Engineer: The target is a WbqC family protein from Pseudomonadota, with this sequence: MKVAIMQPYFMPYAGYFRLFAAADLFVALDCVQFPRRGWVHRNRFTDANGEAQWLTISLKKGDRDTTRICDLRFQDNAKMMLLEETRRFSALKCIGETHSDLADLLFDLGNDPTDYLISTLTKMAGILGLHRPVIRSSALNIDPQFKAQQRIIEIATRVGATGYINAPGGKDLYDEAAFKKAGLTLDFLPDYRGGFASILERVIDNGPNLIAAEIHKNLLA

The starting design is a 63-residue minibinder: MRKRLKFDLDSPEDMGAASTLFSLSIDELFDFIDEIDGGTDSSELVLEEGSPLMEELYRRFID

Backbone model:
């Protein structure tokens, strides 16, 4: 059983879904600090002028240093804000009329941002033909003493994995002997050569079959 | 030959992989870079085995 462990992203680039293709289980890494300058709560979409702009999910303000991804809360009007903000973007401004199933997925925020991210990732993966269970790392109650690759090993062990796979960034920093001692294979995807446009925009513009084929092509070196 | 790692700070894939490995947020990683490199404008982080930057990263975030 191979596990991928990664921060949950909002409508990420197509290459992100290589983790769903290559692993048997996806662990949403929500027990780490919320990255305000990252891609957890936002991604870039193409505006009416053809320029990439941020679409950001409205979250309640928290303390930067202590707020984990699992601690996030939506602003009271987050759904209304998202509905209004999508009007700025060419693929999204008519999504309710042109792609009602994708609109339902996008605007079904619920109560908890991490649950929303997991739901949208799972459903988008399913549209791409990728059906994998997703769990939250915060639900494992990993002891804070476990850091860096020790935390990865502990998560993988807790879910009963026999292997770990991730994107290749930082692969040379991993201690392969430590993974082997823990009974884990250590694998990396090949370098990603695709773009970073949101999967949602790509599926609306190009259809899911083309994007699924692109994901499978990027599983190979 | 020393291992050399490059992270593209504008790549969601590189930054996700780095954050997973170091258990860092992207914000903490940028703050660390600013403290060590004096606020560089580089869109790329280069880590070399045995370099002062790599050793300080280990000291602060990996033990």
């Amino acid at each position: 059983m191979k596990v991928a462990i990664m921060q949950p992203y909002f409508m990420p680039y197509a290459g992100y879904f290589r983790l769903f293709a290559a692993a048997d289980l996806f662990v949403a890494l929500d027990c780490v600090q919320f990255p305000r300058r990252g891609w957890v709560h936002r991604n870039r979409f193409t505006d009416a002028n053809g320029e990439a702009q941020w679409l950001t999910i409205s979250l309640k303000k928290g303390d930067r240093d202590t707020t984990r991804i699992c601690d996030l809360r939506f602003q009271d009007n987050a759904k209304m804000m998202l509905l209004e903000e999508t009007r700025r973007f060419s693929a999204l401004k008519c999504i309710g009329e042109t792609h009602s199933d994708l609109a339902d997925l996008l605007f079904d925020l619920g109560n908890d941002p991490t649950d929303y991210l997991i739901s949208t990732l799972t459903k988008m993966a399913g549209i791409l033909g990728l059906h994998r269970p997703v769990i939250r790392s915060s639900a494992l109650n990993i002891d804070p003493q476990f850091k860096a690759q020790q935390r990865i090993i502990e998560i993988a062990t807790r879910v009963g994995a026999t292997g770990y796979i991730n994107a290749p960034g930082g692969k040379d920093l991993y201690d392969e002997a430590a993974f082997k001692k823990a009974g884990l294979t250590l694998d990396f995807l090949p370098d990603y050569r695709g773009g970073f446009a949101s999967i949602l925009e790509r599926v609306i513009d190009n259809g899911p079959n083309l994007i699924a084929a692109e994901i499978h092509k990027n599983l190979l070196a | 030959m020393r291992k050399r790692l490059k992270f593209d700070l504008d790549s969601p894939e590189d930054m996700g992989a780095a954050s997973t490995l170091f258990s860092l947020s992207i914000d903490e990683l940028f703050d660390f870079i600013d403290e060590i490199d004096g606020g560089t404008d580089s869109s790329e982080l280069v880590l070399e085995e045995g370099s002062p930057l790599m050793e300080e990263l280990y000291r602060r975030f990996i033990d």

What does the site look like?

Analyst: The binder's first helix lies between the target's aromatic Y9, Y13, W39 and F196 and a largely nonpolar patch around target L29, I152, L173 and Y174. Its first strand runs beside target G169 to L173. Its second helix meets the target's Q33 to W39 loop and nearby R64, a region rich in arginine. All effects on binding here are computational estimates, and only experiments could confirm them.

Engineer: How does the start fare with the substitutions F7T, L21F and S25K?

Analyst: It is far less likely to bind, by the model, so the start remains the working design. Originally, binder F7 rests on target G169 and G170, binder L21 meets target G170, L173 and Y174, and binder S25 hydrogen-bonds to target Q33. The variant cannot be placed reliably, and no single substitution can be blamed.

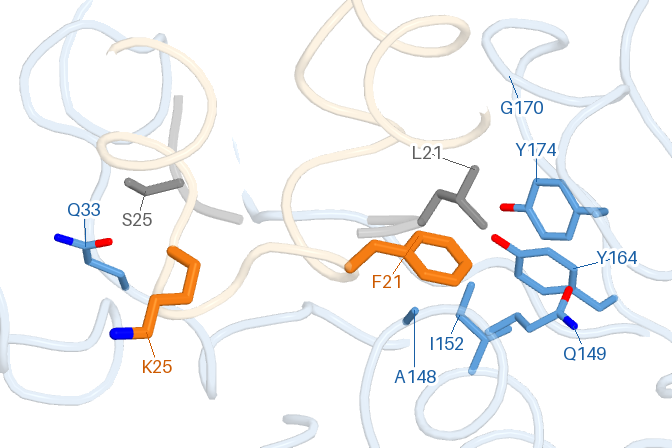
L21F and S25K are overlaid on the earlier pose near target Q33 and Y174, with old side chains gray, new ones orange and target residues blue. Here and below, any dashes link polar atoms that lie close in one sampled model; the text follows the consensus of the predictions, so the two can differ.

Engineer: What about A17I, S23T and D27E?

Analyst: They are predicted to be harmful. In the start, binder A17 touches target G169, while binder S23 and D27 hydrogen-bond to the target backbone, the former at A148 and the latter at R36 and R37. Larger side chains might disturb that fit, but the new contacts are uncertain.

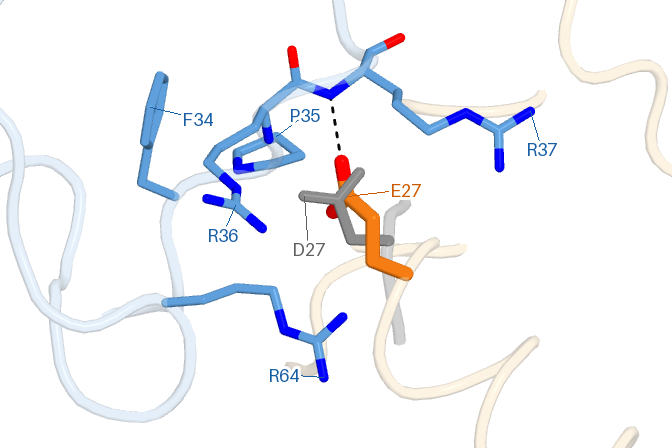
D27E is shown with target P35, R36, R37 and R64.

Engineer: And K3R, S11N and R60K?

Analyst: Binding becomes less likely, by the model. Beforehand, binder K3 contacts target D172, binder S11 touches target F196, and binder R60 has no lasting partner. The changes are chemically mild, and without a dependable pose the decline goes unexplained.

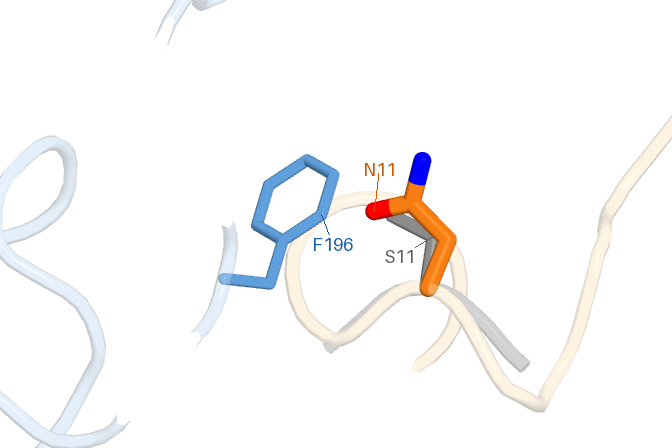
S11N is shown beside target F196.

Engineer: What happens with F7Y, S23G and D27N?

Analyst: This variant is far more likely to bind, by the model, and becomes the working design. Binder position 23 trades its hydrogen bond to target A148 for one between its own backbone and that of target Q33. Where D27 bonded to the target backbone at R36 and R37, N27 reaches it at F34, R36 and R64, and also bonds to target Q33. Binder Y7 has no steady contact here. Glycine's flexibility and asparagine's ability to both donate and accept hydrogen bonds may suit these loops, though the credit cannot be divided.

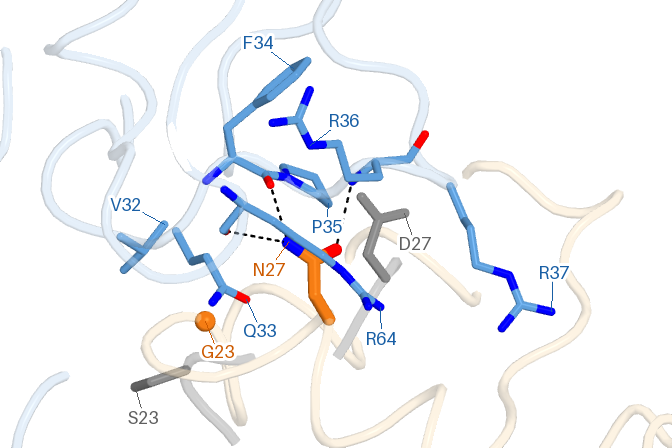
D27N and S23G are shown with target Q33, F34, R36 and R64.

Engineer: What does N27S do alone?

Analyst: It is predicted to be very harmful, and no clear binding position emerges. Serine is probably too short to span the target's F34, R36 and R64 as asparagine does, and it offers little packing surface in exchange.

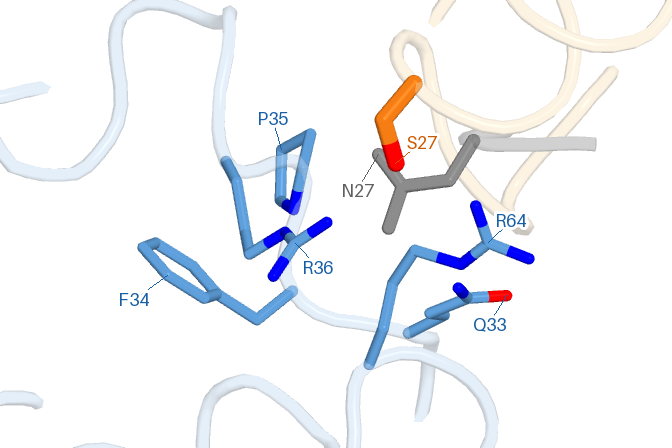
N27S is shown among target Q33, F34, R36 and R64.

Engineer: How about L21F, N27I and F30Y?

Analyst: By the model, that set is much less likely to bind. Binder F21 keeps leucine's partners. Binder I27 leans on target R36 and R37 without asparagine's hydrogen bonds, and binder Y30 loses the contact F30 had with target R37. This suggests trouble in the second helix.

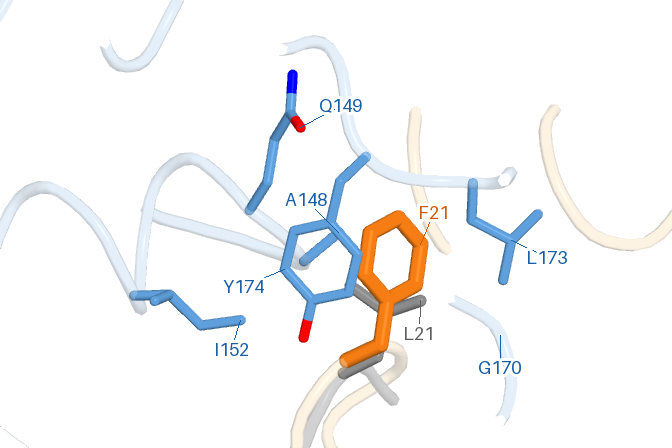
L21F is shown with target A148, Q149, L173 and Y174.

Engineer: What comes of P12V, M15V and T20L?

Analyst: They are predicted to be severely harmful. In the working design, binder P12 nestles against target Y13, W39 and F196, and binder M15 lies along target R37 to W39. Binder T20 touches target L29 and I152 and hydrogen-bonds to the backbone of target I5. Any of these fits could be spoiled, but the variant's placement is unresolved.

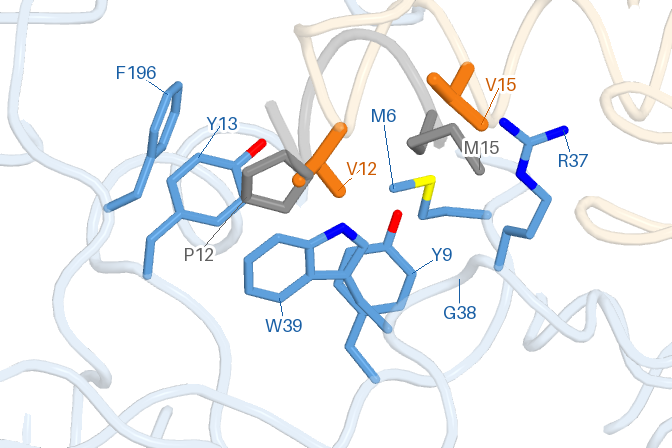
P12V and M15V are overlaid on the earlier pose near target Y13, W39 and F196.

Engineer: And L21F by itself?

Analyst: It is predicted to be helpful and joins the working design. The ring meets the same target residues as leucine, A148, Q149, L173 and Y174, and plausibly fills the space more fully. Elsewhere, binder D34 gains a salt bridge to target R36, while binder N27 loses a hydrogen bond to target Q33. The earlier setbacks involving L21F therefore probably stem from the accompanying substitutions.

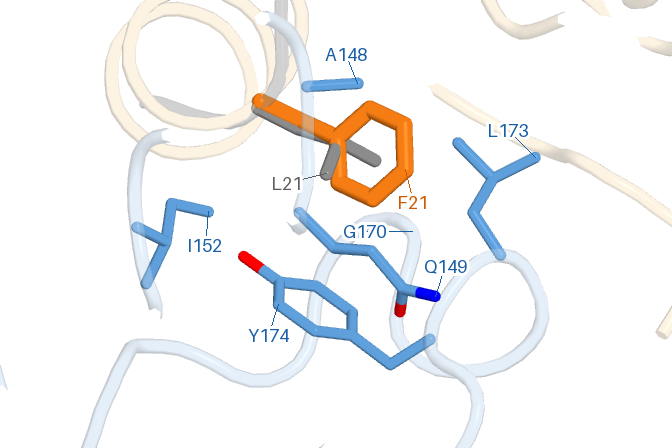
L21F is shown among target A148, Q149, I152, L173 and Y174.

Engineer: How do S19E, F30Y and D63L compare?

Analyst: They make binding less likely, by the model. Binder E19 hydrogen-bonds to target Q7 and Y9, where serine reached only Q7. Binder position 30 shifts from target R36 toward P35, and the backbone of binder L63 bonds to target K147. However, the binder's first strand loses contacts with target G169, G170 and L173, which may outweigh those gains.

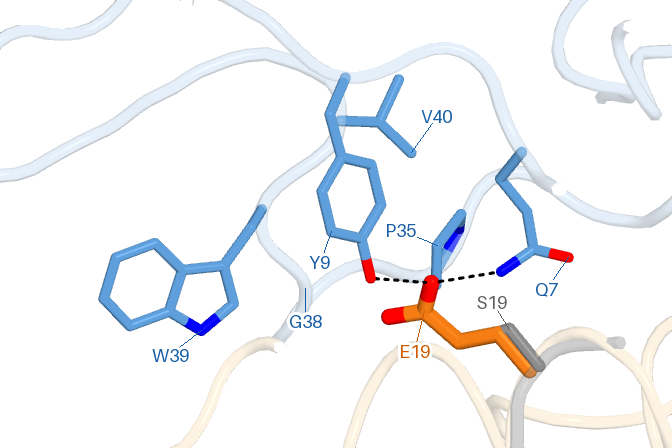
S19E is shown with target Q7, Y9 and P35.

Engineer: What about D37N?

Analyst: The prediction is that it is very harmful, leaving the binder without a well-defined pose. Binder D37 has no stable target partner, so contacts do not explain this. Losing negative charge on the helix that faces the target's arginines is one possible cause.

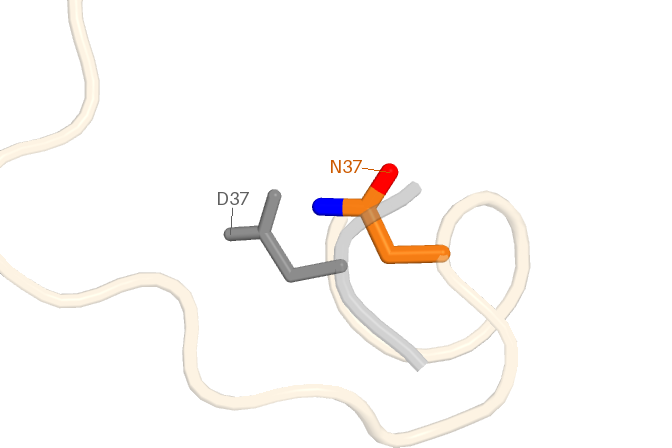
D37N is overlaid on the earlier pose, with no target residue close enough to draw.

Engineer: And P12K?

Analyst: The design becomes far less likely to bind, by the model. Binder P12 sits against target aromatic rings, with its backbone hydrogen-bonded to target Y9. Lysine's contacts cannot be assigned, but a long, charged chain seems a poor substitute for a compact ring that also suits the beginning of a helix.

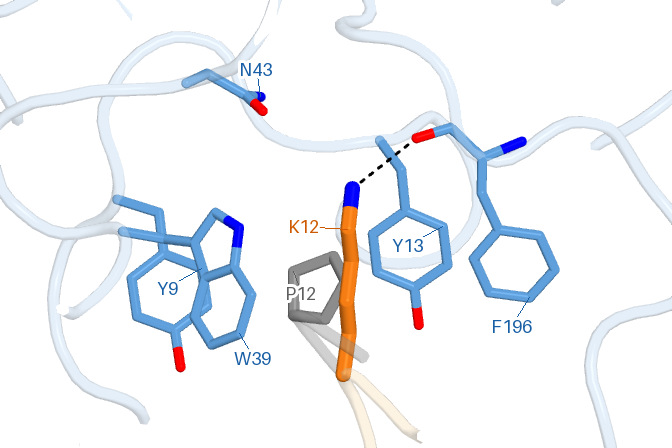
P12K is shown with target Y9, Y13, W39 and F196.

Engineer: What does a trial of L24D, F30Y and D63L give?

Analyst: It is predicted to be strongly harmful. Binder L24 lies against target V32, K147 and R151, and its backbone bonds to target Q33. Aspartate forms salt bridges with K147 and R151 but gives up V32 and Q33. Binder Y30 keeps phenylalanine's partners, and position 63 loses only a marginal contact. Lost nonpolar packing at binder position 24 is a reasonable suspect.

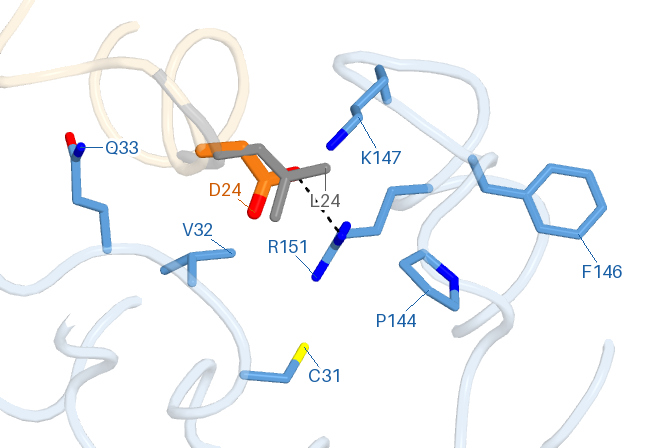
L24D is shown with target V32, Q33, K147 and R151.

Engineer: What if the only substitution is L24A?

Analyst: Binding is again much less likely, by the model. Alanine retains target K147 but loses V32, R151 and the backbone bond to Q33. This isolates the position and suggests that leucine's bulk helps seat the binder's loop.

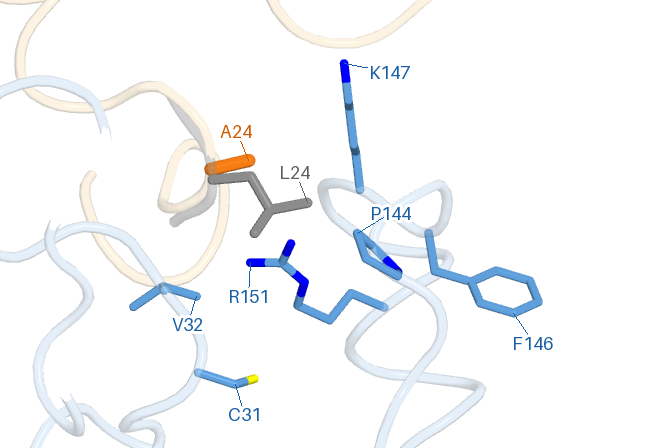
L24A is shown near target V32, K147 and R151.

Engineer: And L24D with N27D and R59E?

Analyst: Together they are predicted to be very harmful. Binder D24 again exchanges packing for salt bridges. Binder D27 keeps the hydrogen bond to the target backbone at R36 but loses those at F34 and R64, perhaps because it lacks asparagine's donor group. Binder position 59 has no steady contact either way.

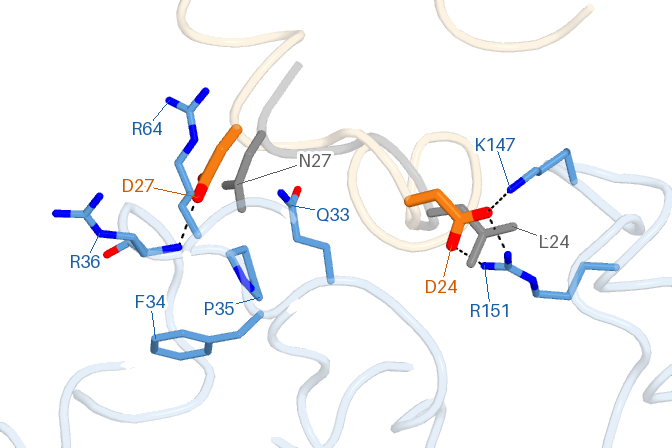
N27D and L24D are shown with target F34, R36, R64, K147 and R151.

Engineer: How do A17V, A18L and L53E fare?

Analyst: They make binding more likely, by the model, and all enter the working design. Binder V17 stays on target G169, binder L18 now grazes target L173, and binder position 53 remains without a partner. Binder Y7 gains a hydrogen bond to the backbone of target G169, though binder E13 loses one to target Y13. The larger side chains may settle the neighbouring strand, but no substitution is tested alone.

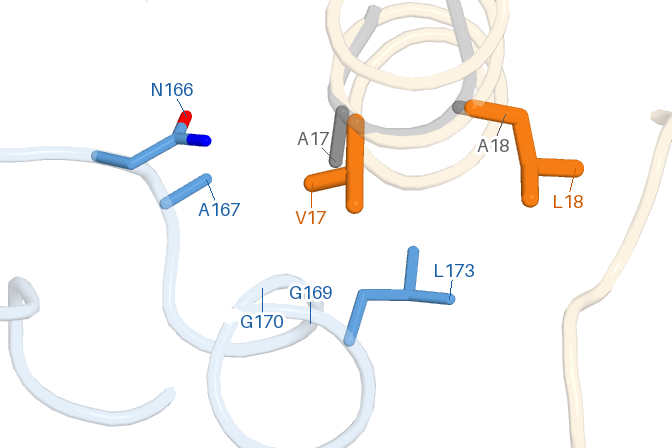
A17V and A18L are shown with target G169, G170 and L173.

Engineer: What about L9R, F21I and D41Y?

Analyst: That trial is predicted to be harmful. Binder I21 keeps the ring's partners, and binder positions 9 and 41 have at most glancing contacts before and after. Binder D31 and D34 lose their salt bridges to target R36, so a less negative binder may suit this region less well.

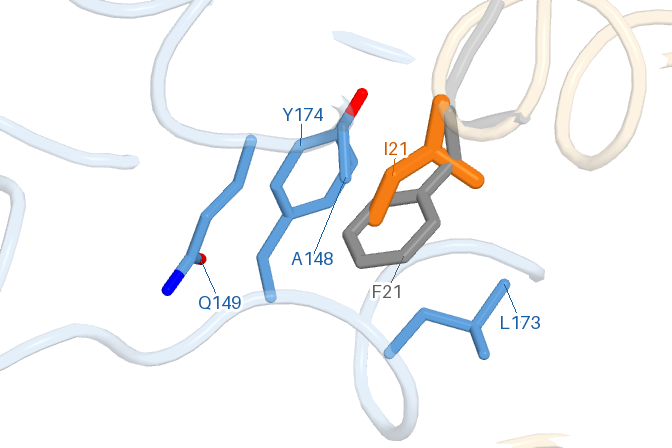
F21I is shown with target A148, Q149, L173 and Y174.

Engineer: And F21M, N27F and I62L?

Analyst: They are predicted to be harmless, with no clear gain, so the working design stands. Binder M21 keeps the same neighbours, and binder position 62 stays peripheral. Binder F27 loses asparagine's hydrogen bonds but lies against target Q33, P35 and R64. A broad ring may compensate through packing, at least in this combination.

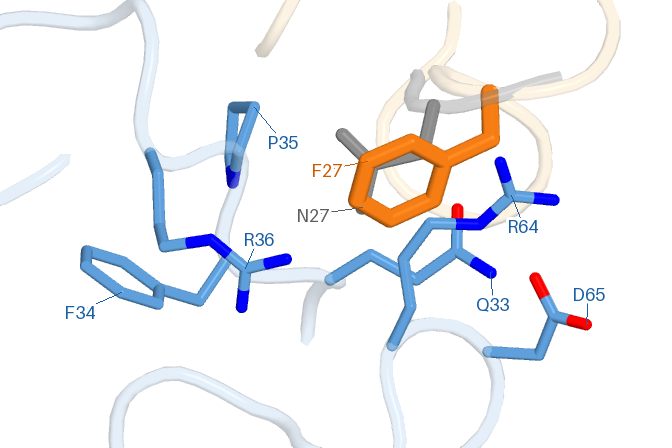
N27F is shown with target Q33, P35 and R64.

Engineer: What does K3R do alone?

Analyst: It leaves the design about as likely to bind, by the model, and is not kept. Arginine preserves the contact with target D172 and adds a hydrogen bond to the backbone of target K171, without evident benefit. This hints that S11N or R60K lies behind the earlier decline, although the background differs.

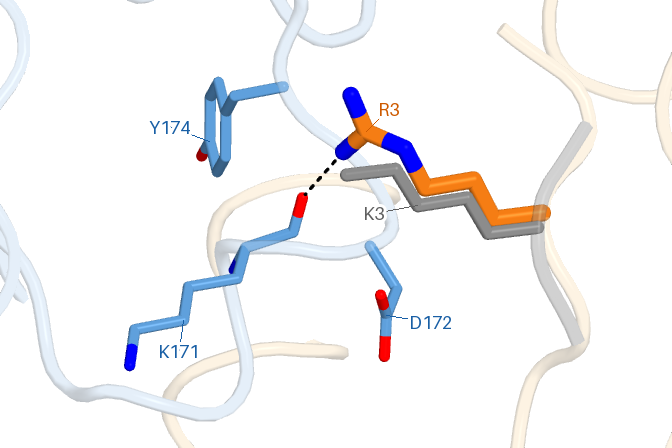
K3R is shown with target K171, D172 and Y174.

Engineer: Which design comes out best overall?

Analyst: The one carrying F7Y, A17V, A18L, L21F, S23G, D27N and L53E. It has a confidently modelled interface and is far more likely to bind than the start, by the model. Its sequence is: MRKRLKYDLDSPEDMGVLSTFFGLSINELFDFIDEIDGGTDSSELVLEEGSPEMEELYRRFID

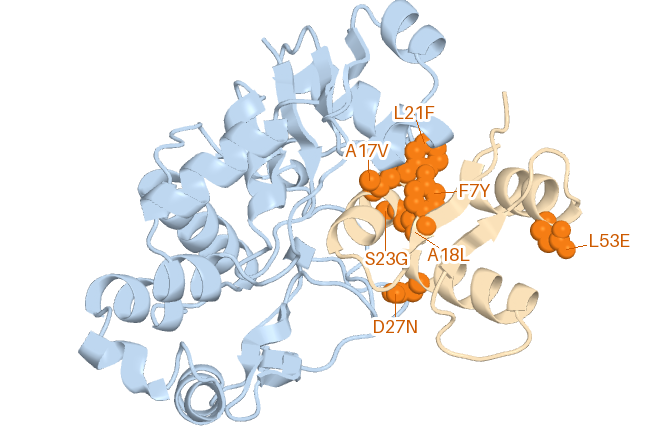
The final complex is shown with the target pale blue, the binder pale orange and side chains that differ from the start as orange spheres.

Engineer: So what does this target want from a binder?

Analyst: The predictions favor well-fitted nonpolar side chains along the binder's first helix and the following loop. That means proline at 12 against target Y13, W39 and F196, phenylalanine at 21 beside target L173 and Y174, and leucine at 24 against target V32, K147 and R151. At binder position 27 they favor asparagine, which hydrogen-bonds to the target's loop backbone, although phenylalanine is tolerated in one combination. Binder Y7, V17, L18, G23 and E53 have support only as parts of groups.

They also appear to favor an acidic second helix, with binder D31 and D34 facing target arginines and binder D37 retained despite having no direct partner. On the binder, they argue against lysine at 12, alanine at 24, serine at 27 and asparagine at 37, and probably against trading the packing of L24 for salt bridges.